The starting design is a 121-residue nanobody that the model cannot seat with confidence anywhere on its target, a YqiA/YcfP family alpha/beta fold hydrolase from Gemella haemolysans. Every structure and binding outcome here is a prediction, with no experimental affinity data behind it.

Target: MNNNTLYASDLTYEFEKARINGATDDNIIKNAEDIQGKELPEGLEYLKDFYDKDTGSSGTAFKDKDTGEVILAYTGTNPNNDKWNDAVKTDIGRIALGLGDGHVDPARKFYEEIRAEYGDDIILTGHSLGGNLAQWIALHYNVQKTIVYNPAP

Starting nanobody: QVQLQESGGGLEQPGGSLRLSCATSGVDIELLNMGWYRQAPGKQRELVATFESDGDTDYADFVEGRFTISRDNAKNTVYLQMNGLRPEDTAVYYCHAMLQDPKHGVSSNYWGQGTQVTVSS

Predicted starting complex, target first:
């Protein structure tokens, strides 16, 4: 397992912050790098991001230069939740129970946009709520691989 | 890279039997939590049976003792023996694998492409 999915899952929060701070398409990468305090990792190429003001949902797509796959990372809202859900560990079909349809709709549309533009070779990832979103998308579209990061255990 | 390949689906009569196989590559199957899920048109994907890495098994209530999940470590394969088939068992059946790294709080989740099971009415 390379580190690019971990980097992407962390970086999508910097892109979200950049959009909240008013970044435009022309300066989103520079703003995210400024927030992070360093350049993007050599193994990742930014492709696209979304930020939905109505729901707070966001995510970022990267090209993994080492594998050629597209990494689609979704944001989470509660990284300190020590009840990172049993559904991730035991029953993936129940993951969406903790998510409102409002969070899912923008994330679903972004996935379809990325698939249409960059092809089907997509890996989903995210921390906490972002990981739940990623797994919901994987169930809905039968995405074959999802890497989920959580704060616990 | 972990890959999953389902096989064994097909058309069957009520009361008949099918055996599904999920061949696994890229990792020792003993390290995986394996499962079978199914999805009928217009419905959510639902858990059918699990075979945890430590050998524990579990079944959805609707199975009612008709299906058996098993693992053959030498062939790196998990099976679902389906007996007493009913029309409501008609669905695409998906193999799922989870590889956990609890030291780093990471789970890797893999799905197969699915195999169609059709039970005539």
């Amino acid at each position: 397992m390379n580190n690019n999915t971990l980097y992407a899952s962390d970086l999508t929060y910097e892109f979200e912050k950049a959009r909240i701070n008013g970044a435009t398409d022309d300066n989103i990468i520079k703003n995210a790098e400024d927030i992070q305090g360093k350049e993007l990792p050599e193994g990742l190429e930014y492709l696209k991001d979304f930020y939905d003001k109505d729901t707070g949902s966001s995510g970022t797509a990267f090209k993994d230069k080492d594998t050629g796959e597209v990494i689609l990372a979704y944001t989470g809202t509660n990284p300190n939740n020590d009840k990172w859900n049993d559904a991730v560990k035991t029953d993936i079909g129940r993951i969406a129970l903790g998510l409102g349809d409002g969070h899912v709709d923008p994330a679903r549309k972004f996935y379809e946009e990325i698939r249409a533009e960059y092809g089907d070779d997509i890996i989903l990832t995210g921390h906490s709520l972002g990981g739940n979103l990623a797994q919901w998308i994987a169930l809905h579209y039968n995405v074959q691989k999802t890497i989920v990061y959580n704060p616990a255990p | 890279q972990v890959q999953l390949q389902e096989s064994g689906g097909g058309l069957e009569q009520p009361g008949g039997s099918l055996r599904l196989s999920c061949a696994t590559s890229g990792v020792d199957i003993e390290l995986l939590n394996m499962g079978w899920y199914r999805q009928a048109p217009g419905k959510q994907r639902e858990l059918v049976a699990t075979f945890e890495s430590d050998g524990d098994t579990d079944y959805a209530d609707f199975v009612e003792g008709r299906f058996t999940i098993s693992r053959d470590n030498a062939k790196n394969t998990v099976y679902l023996q389906m007996n007493g088939l009913r029309p409501e068992d008609t669905a695409v059946y998906y193999c799922h694998a989870m590889l956990q790294d609890p030291k780093h709080g990471v789970s890797s989740n893999y799905w197969g492409q699915g195999t169609q099971v059709t039970v005539s009415s």

Residues are numbered sequentially along each chain, not by an antibody scheme. Each mutant is compared with the template, the best design so far, which is initially the starting nanobody.

## Mutant 1: Y110D

Y110D, in the binder's CDR3 loop, is a predicted loss. It trades a large aromatic ring for a short, negatively charged side chain. Neither version has a reliable pose, so no particular contact can be blamed.

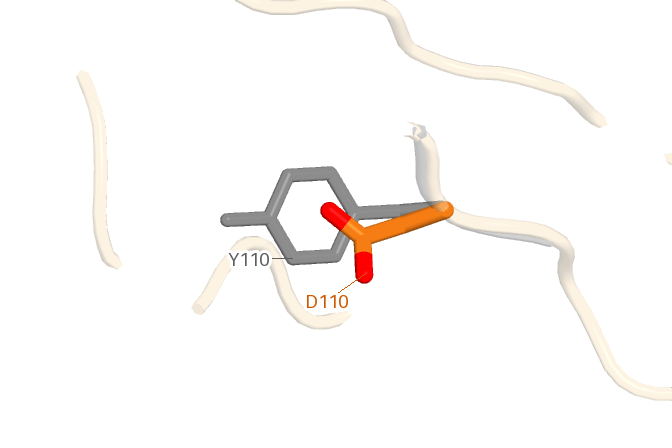
Y110D with the old binder overlaid on the new pose, the old side chain gray and the new orange; target residues, blue in these close-ups, are too distant to appear here. Dashes in these pictures mark polar contacts in a single prediction; the text goes by what most predictions agree on, which may be fewer bonds.

## Mutant 2: G105I

With G105I, also in CDR3, the nanobody is less likely to bind, by the model. Isoleucine adds greasy bulk and restricts a backbone that glycine leaves flexible, but the binder's placement remains uncertain.

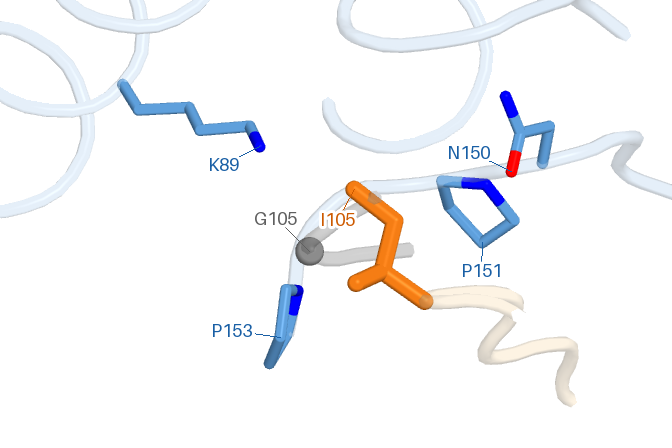
G105I near target Lys89, Asn150, Pro151 and Pro153, with the old binder overlaid on the new pose.

## Mutant 3: Y110F

Y110F brings a predicted loss. Phenylalanine keeps the ring and drops only the hydroxyl. That group may matter, though without a dependable pose it has no identifiable partner.

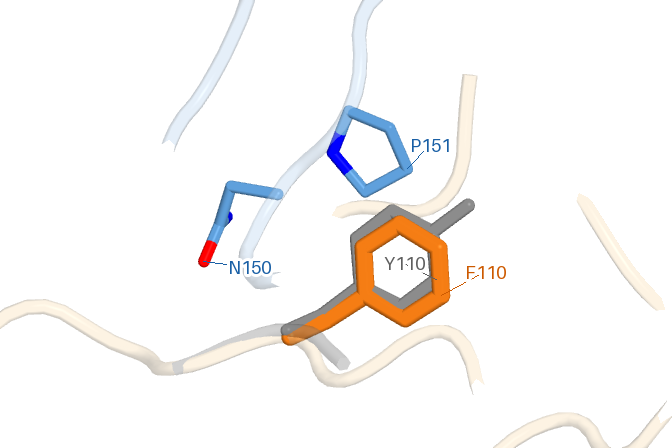
Y110F near target Asn150 and Pro151, with the old binder superimposed on the new pose.

## Mutant 4: S107D

The CDR3 substitution S107D makes binding less likely, by the model. A small neutral side chain becomes an acid, which is costly to take out of water, and no settled interface appears.

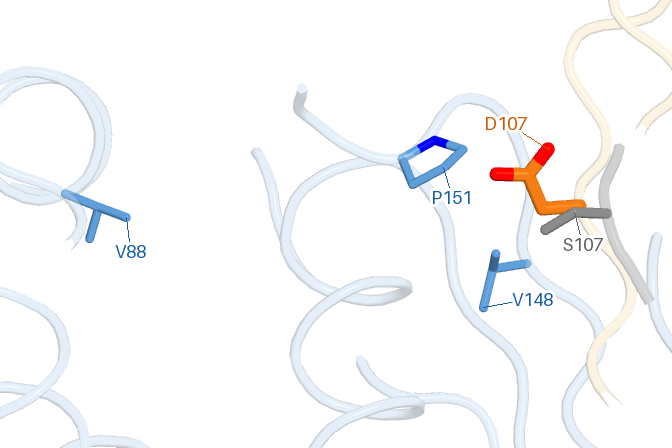
S107D with target Val88, Val148 and Pro151.

## Mutant 5: M98Y

For M98Y, early in CDR3, the result is a predicted loss. A rigid ring replaces flexible methionine. The binder still lacks a trustworthy position, so contacts offer no explanation.

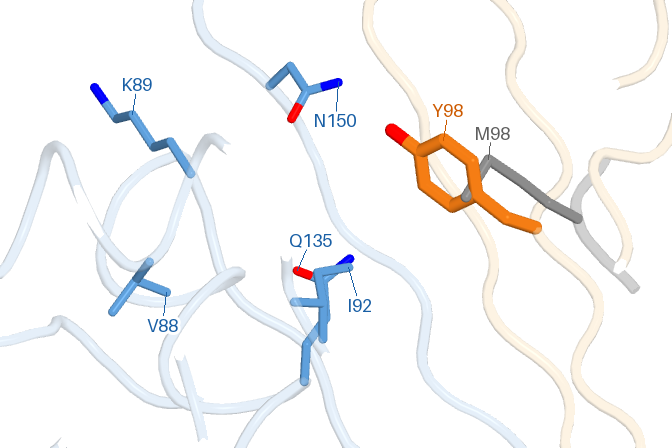
M98Y with target Val88, Lys89, Ile92, Gln135 and Asn150.

## Mutant 6: S107H

S107H leaves the binder less likely to bind, by the model, and the pose unresolved. Histidine and aspartate differ chemically but both outsize serine, hinting that this position prefers something small.

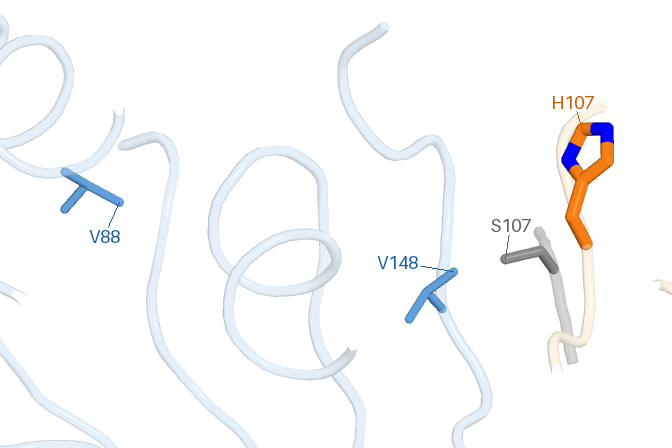
S107H with target Val88 and Val148.

## Mutant 7: G105S

G105S leaves predicted binding about unchanged. A pose does emerge, in which binder Ser105 rests against Asn150, in a target loop, and their backbones form a hydrogen bond. Defined contacts need not mean a better design, and the template keeps its glycine.

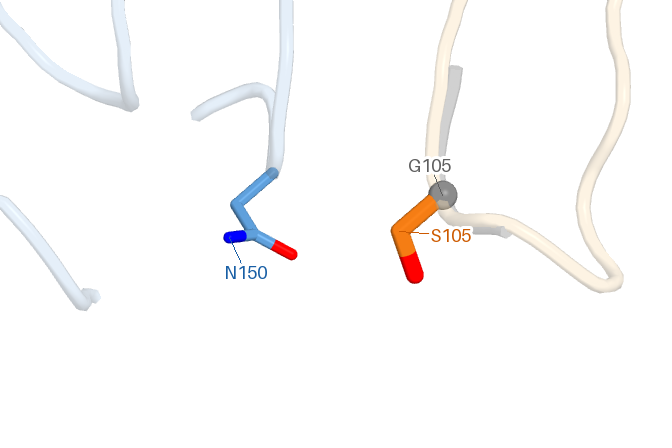
G105S with target Asn150.

## Mutant 8: S107E and N109E

Together, S107E and N109E give a predicted loss. They put negative charges close together in CDR3, and the docking stays uncertain. Neither substitution is tested alone, so the cost cannot be apportioned.

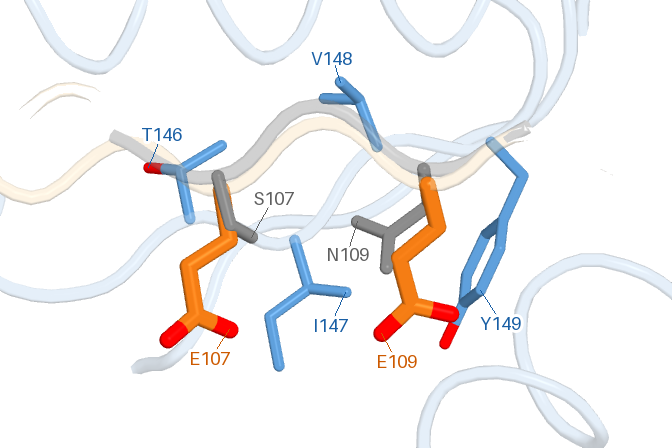
S107E and N109E near target Thr146, Ile147, Val148 and Tyr149, with the old binder overlaid on the new pose.

## Mutant 9: G105V

By the model, G105V is less likely to bind, and it has no convincing pose. Valine, like isoleucine, is hydrophobic and branches right beside the backbone. Since serine is tolerated, one of those properties may be the problem.

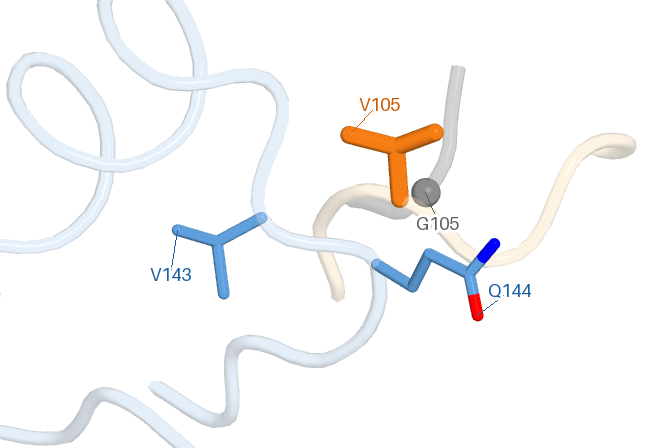
G105V near target Val143 and Gln144, with the old binder superimposed on the new pose.

## Mutant 10: N109R

N109R registers a predicted loss. A long, positively charged side chain replaces a compact amide in CDR3, with no reliable interface to show why it fares worse.

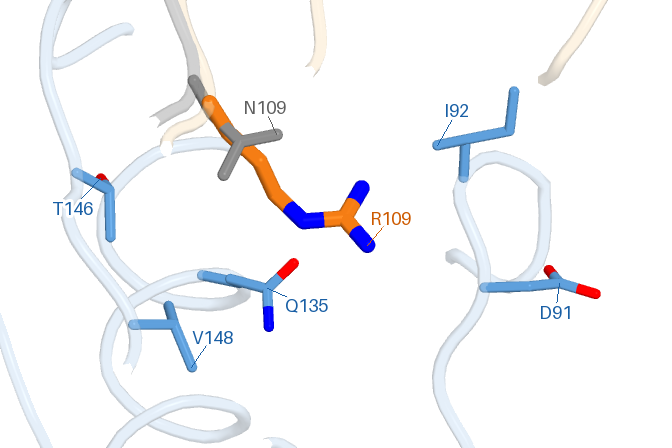
N109R with target Asp91, Ile92, Gln135, Thr146 and Val148.

## Mutant 11: E52K and S108V

E52K in CDR2 and S108V in CDR3 together yield a predicted gain. The binder now has a defined pose, with its Val108 packed against Lys145 and Ile147 on a target strand. Valine favors an extended backbone, and its methyl groups suit both isoleucine and the hydrocarbon stem of lysine.

Binder Lys52 reverses a charge but has no consistent target partner at this stage. The contacts point toward valine, yet neither substitution is isolated, so the credit stays with the pair. Both enter the template.

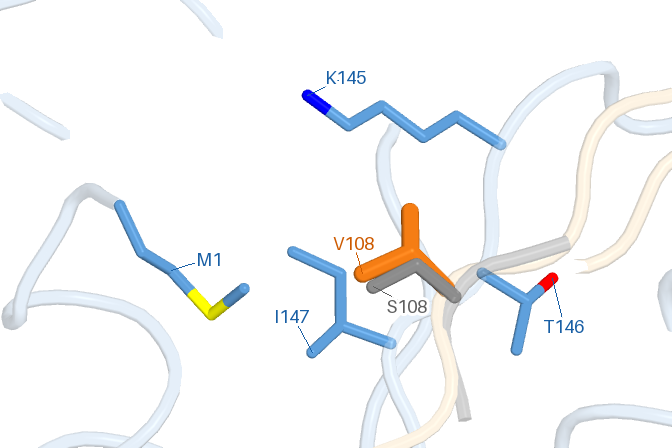
S108V with target Met1, Lys145, Thr146 and Ile147.

## Mutant 12: S107N

On the new template, S107N is a predicted loss. Serine and asparagine make the same backbone hydrogen bond with target Val148, so the contacts do not account for it. Every replacement tried here is larger than serine, which suggests, without proving, that room is limited.

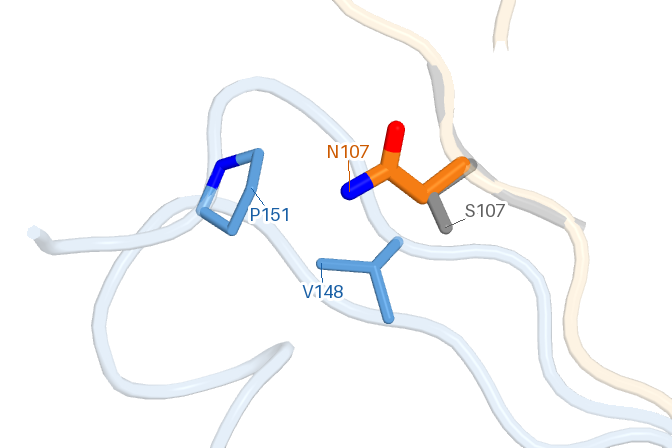
S107N with target Val148 and Pro151.

## Mutant 13: V108T

V108T makes the nanobody less likely to bind, by the model. Where valine lies against target Lys145 and Ile147, threonine leaves no dependable pose. The two have nearly the same shape, with a hydroxyl in place of a methyl, so nonpolar character is probably what this patch rewards. Val108 stays.

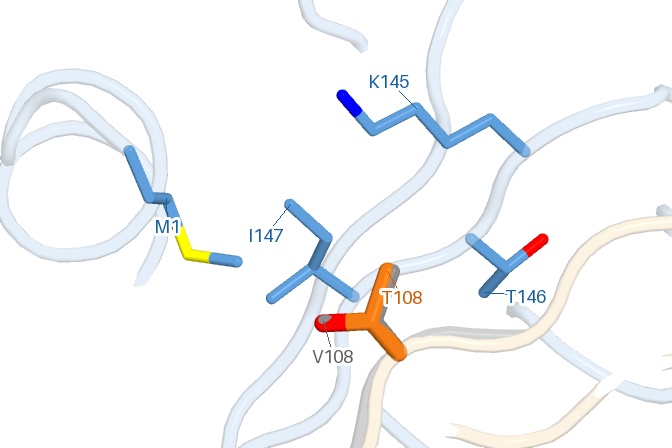
V108T with target Met1, Lys145, Thr146 and Ile147.

## Mutant 14: G105R

With G105R, the nanobody is more likely to bind, by the model. Glycine in this template already hydrogen-bonds to the backbone of target Asn150. Arginine keeps that bond, packs against the same residue and adds further hydrogen bonding to it.

Like serine, arginine is polar and unbranched beside the backbone, and its reach may be an advantage. However, serine, valine and isoleucine are tested only on the starting design, so the comparison is imperfect. Arg105 joins the template.

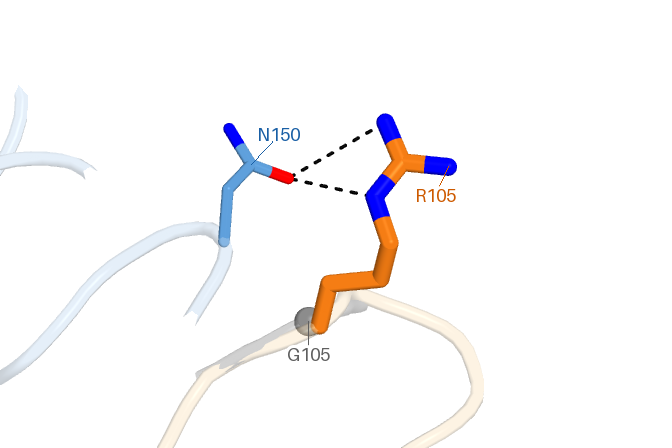
G105R with target Asn150.

## Mutant 15: N109F

N109F produces a large predicted gain. Asparagine offers only a backbone hydrogen bond to target Thr146. Phenylalanine retains it and also packs against Gln135, on a target helix, and Val148, on the strand. Nearby, binder Trp111 gains contact with target Ala138.

The ring plausibly fills space between helix and strand, burying nonpolar surface and steadying its neighbors. That would fit the earlier losses with arginine and with the glutamate pair, although those come from a different template. Phe109 is carried forward.

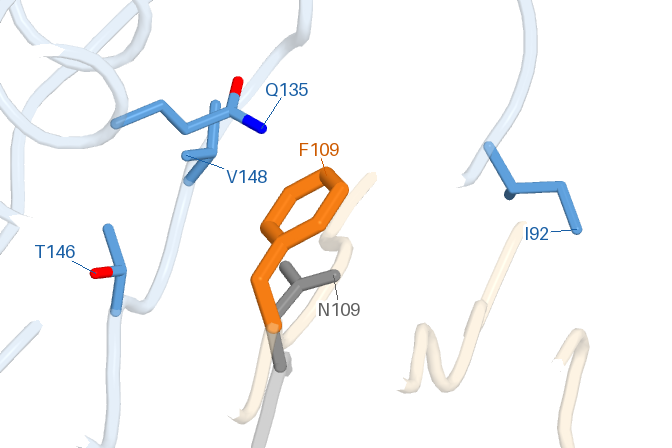
N109F with target Ile92, Gln135, Thr146 and Val148.

## Mutant 16: Y110M

For Y110M, the predicted loss is large. Tyrosine packs against target Lys145, whereas methionine only grazes Gln144, and binder Trp111 loses its contact with target Ala138. A flat ring probably supports the lysine's stem, and holds this stretch of the binder in place, better than a flexible chain can.

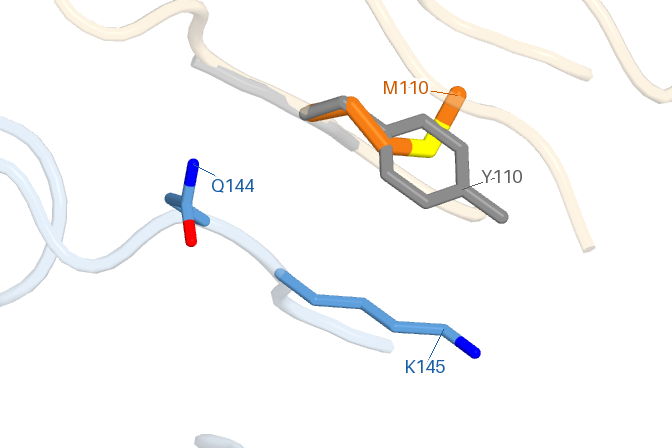
Y110M with target Gln144 and Lys145.

## Mutant 17: Y110W

Y110W makes essentially no difference to predicted binding. Tryptophan lies against target Lys145 just as tyrosine does, and its extra size earns nothing. Both rings carry a polar group, which may matter given phenylalanine's loss on the starting design. The template keeps Tyr110.

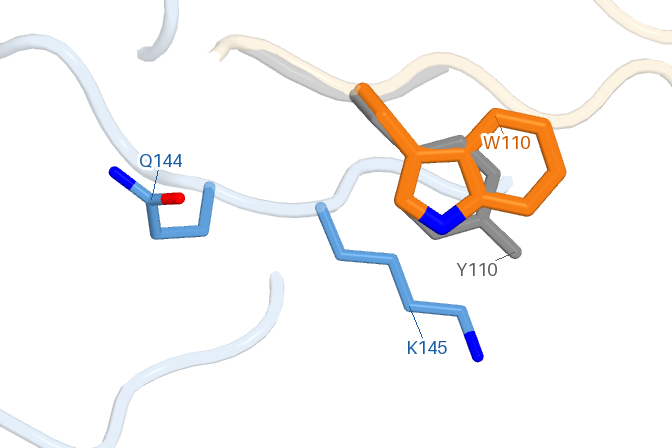
Y110W with target Gln144 and Lys145.

## What this target wants

The best design is mutant 15, carrying E52K, G105R, S108V and N109F. It has a confidently modelled interface and is far more likely to bind than the start, by the model.

Final nanobody: QVQLQESGGGLEQPGGSLRLSCATSGVDIELLNMGWYRQAPGKQRELVATFKSDGDTDYADFVEGRFTISRDNAKNTVYLQMNGLRPEDTAVYYCHAMLQDPKHRVSVFYWGQGTQVTVSS

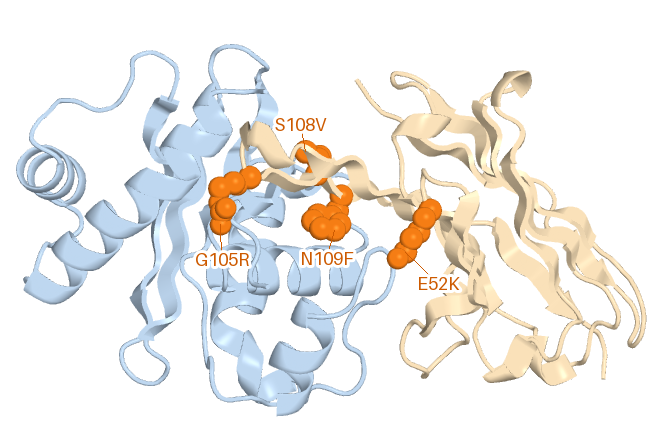
The whole final complex, with the target pale blue, the binder pale orange and the side chains that differ from the start as orange spheres.

The predictions favor a CDR3 that runs along the target like an added strand. Binder Arg105, Ser107, Phe109 and framework Trp111 make backbone hydrogen bonds with target Asn150, Val148, Thr146 and Gln144, respectively. Between them, binder Val106 packs against target Tyr149, Val108 against Lys145 and Ile147, and Tyr110 against Lys145.

Other binder residues broaden the interface. Trp111 meets target Ile95, Ala138 and Leu139, His96 meets Ile95, and Gln44 meets Leu97. Binder Arg45 lies against target Leu139 and, with Tyr94 and Gly112, engages target Asn142. Binder Lys52 forms a salt bridge with target Asp91 in the final model, although its separate contribution is untested.

For binder side chains, the predictions favor a long polar residue such as arginine at 105, small serine at 107, nonpolar valine at 108, a hydrophobic ring at 109, and tyrosine or tryptophan at 110. They disfavor enlarging 107, putting a hydroxyl at 108 and giving up the ring at 110. On weaker evidence, from designs without a reliable pose, they also disfavor branched hydrophobic residues at 105, charge at 109 and tyrosine at 98.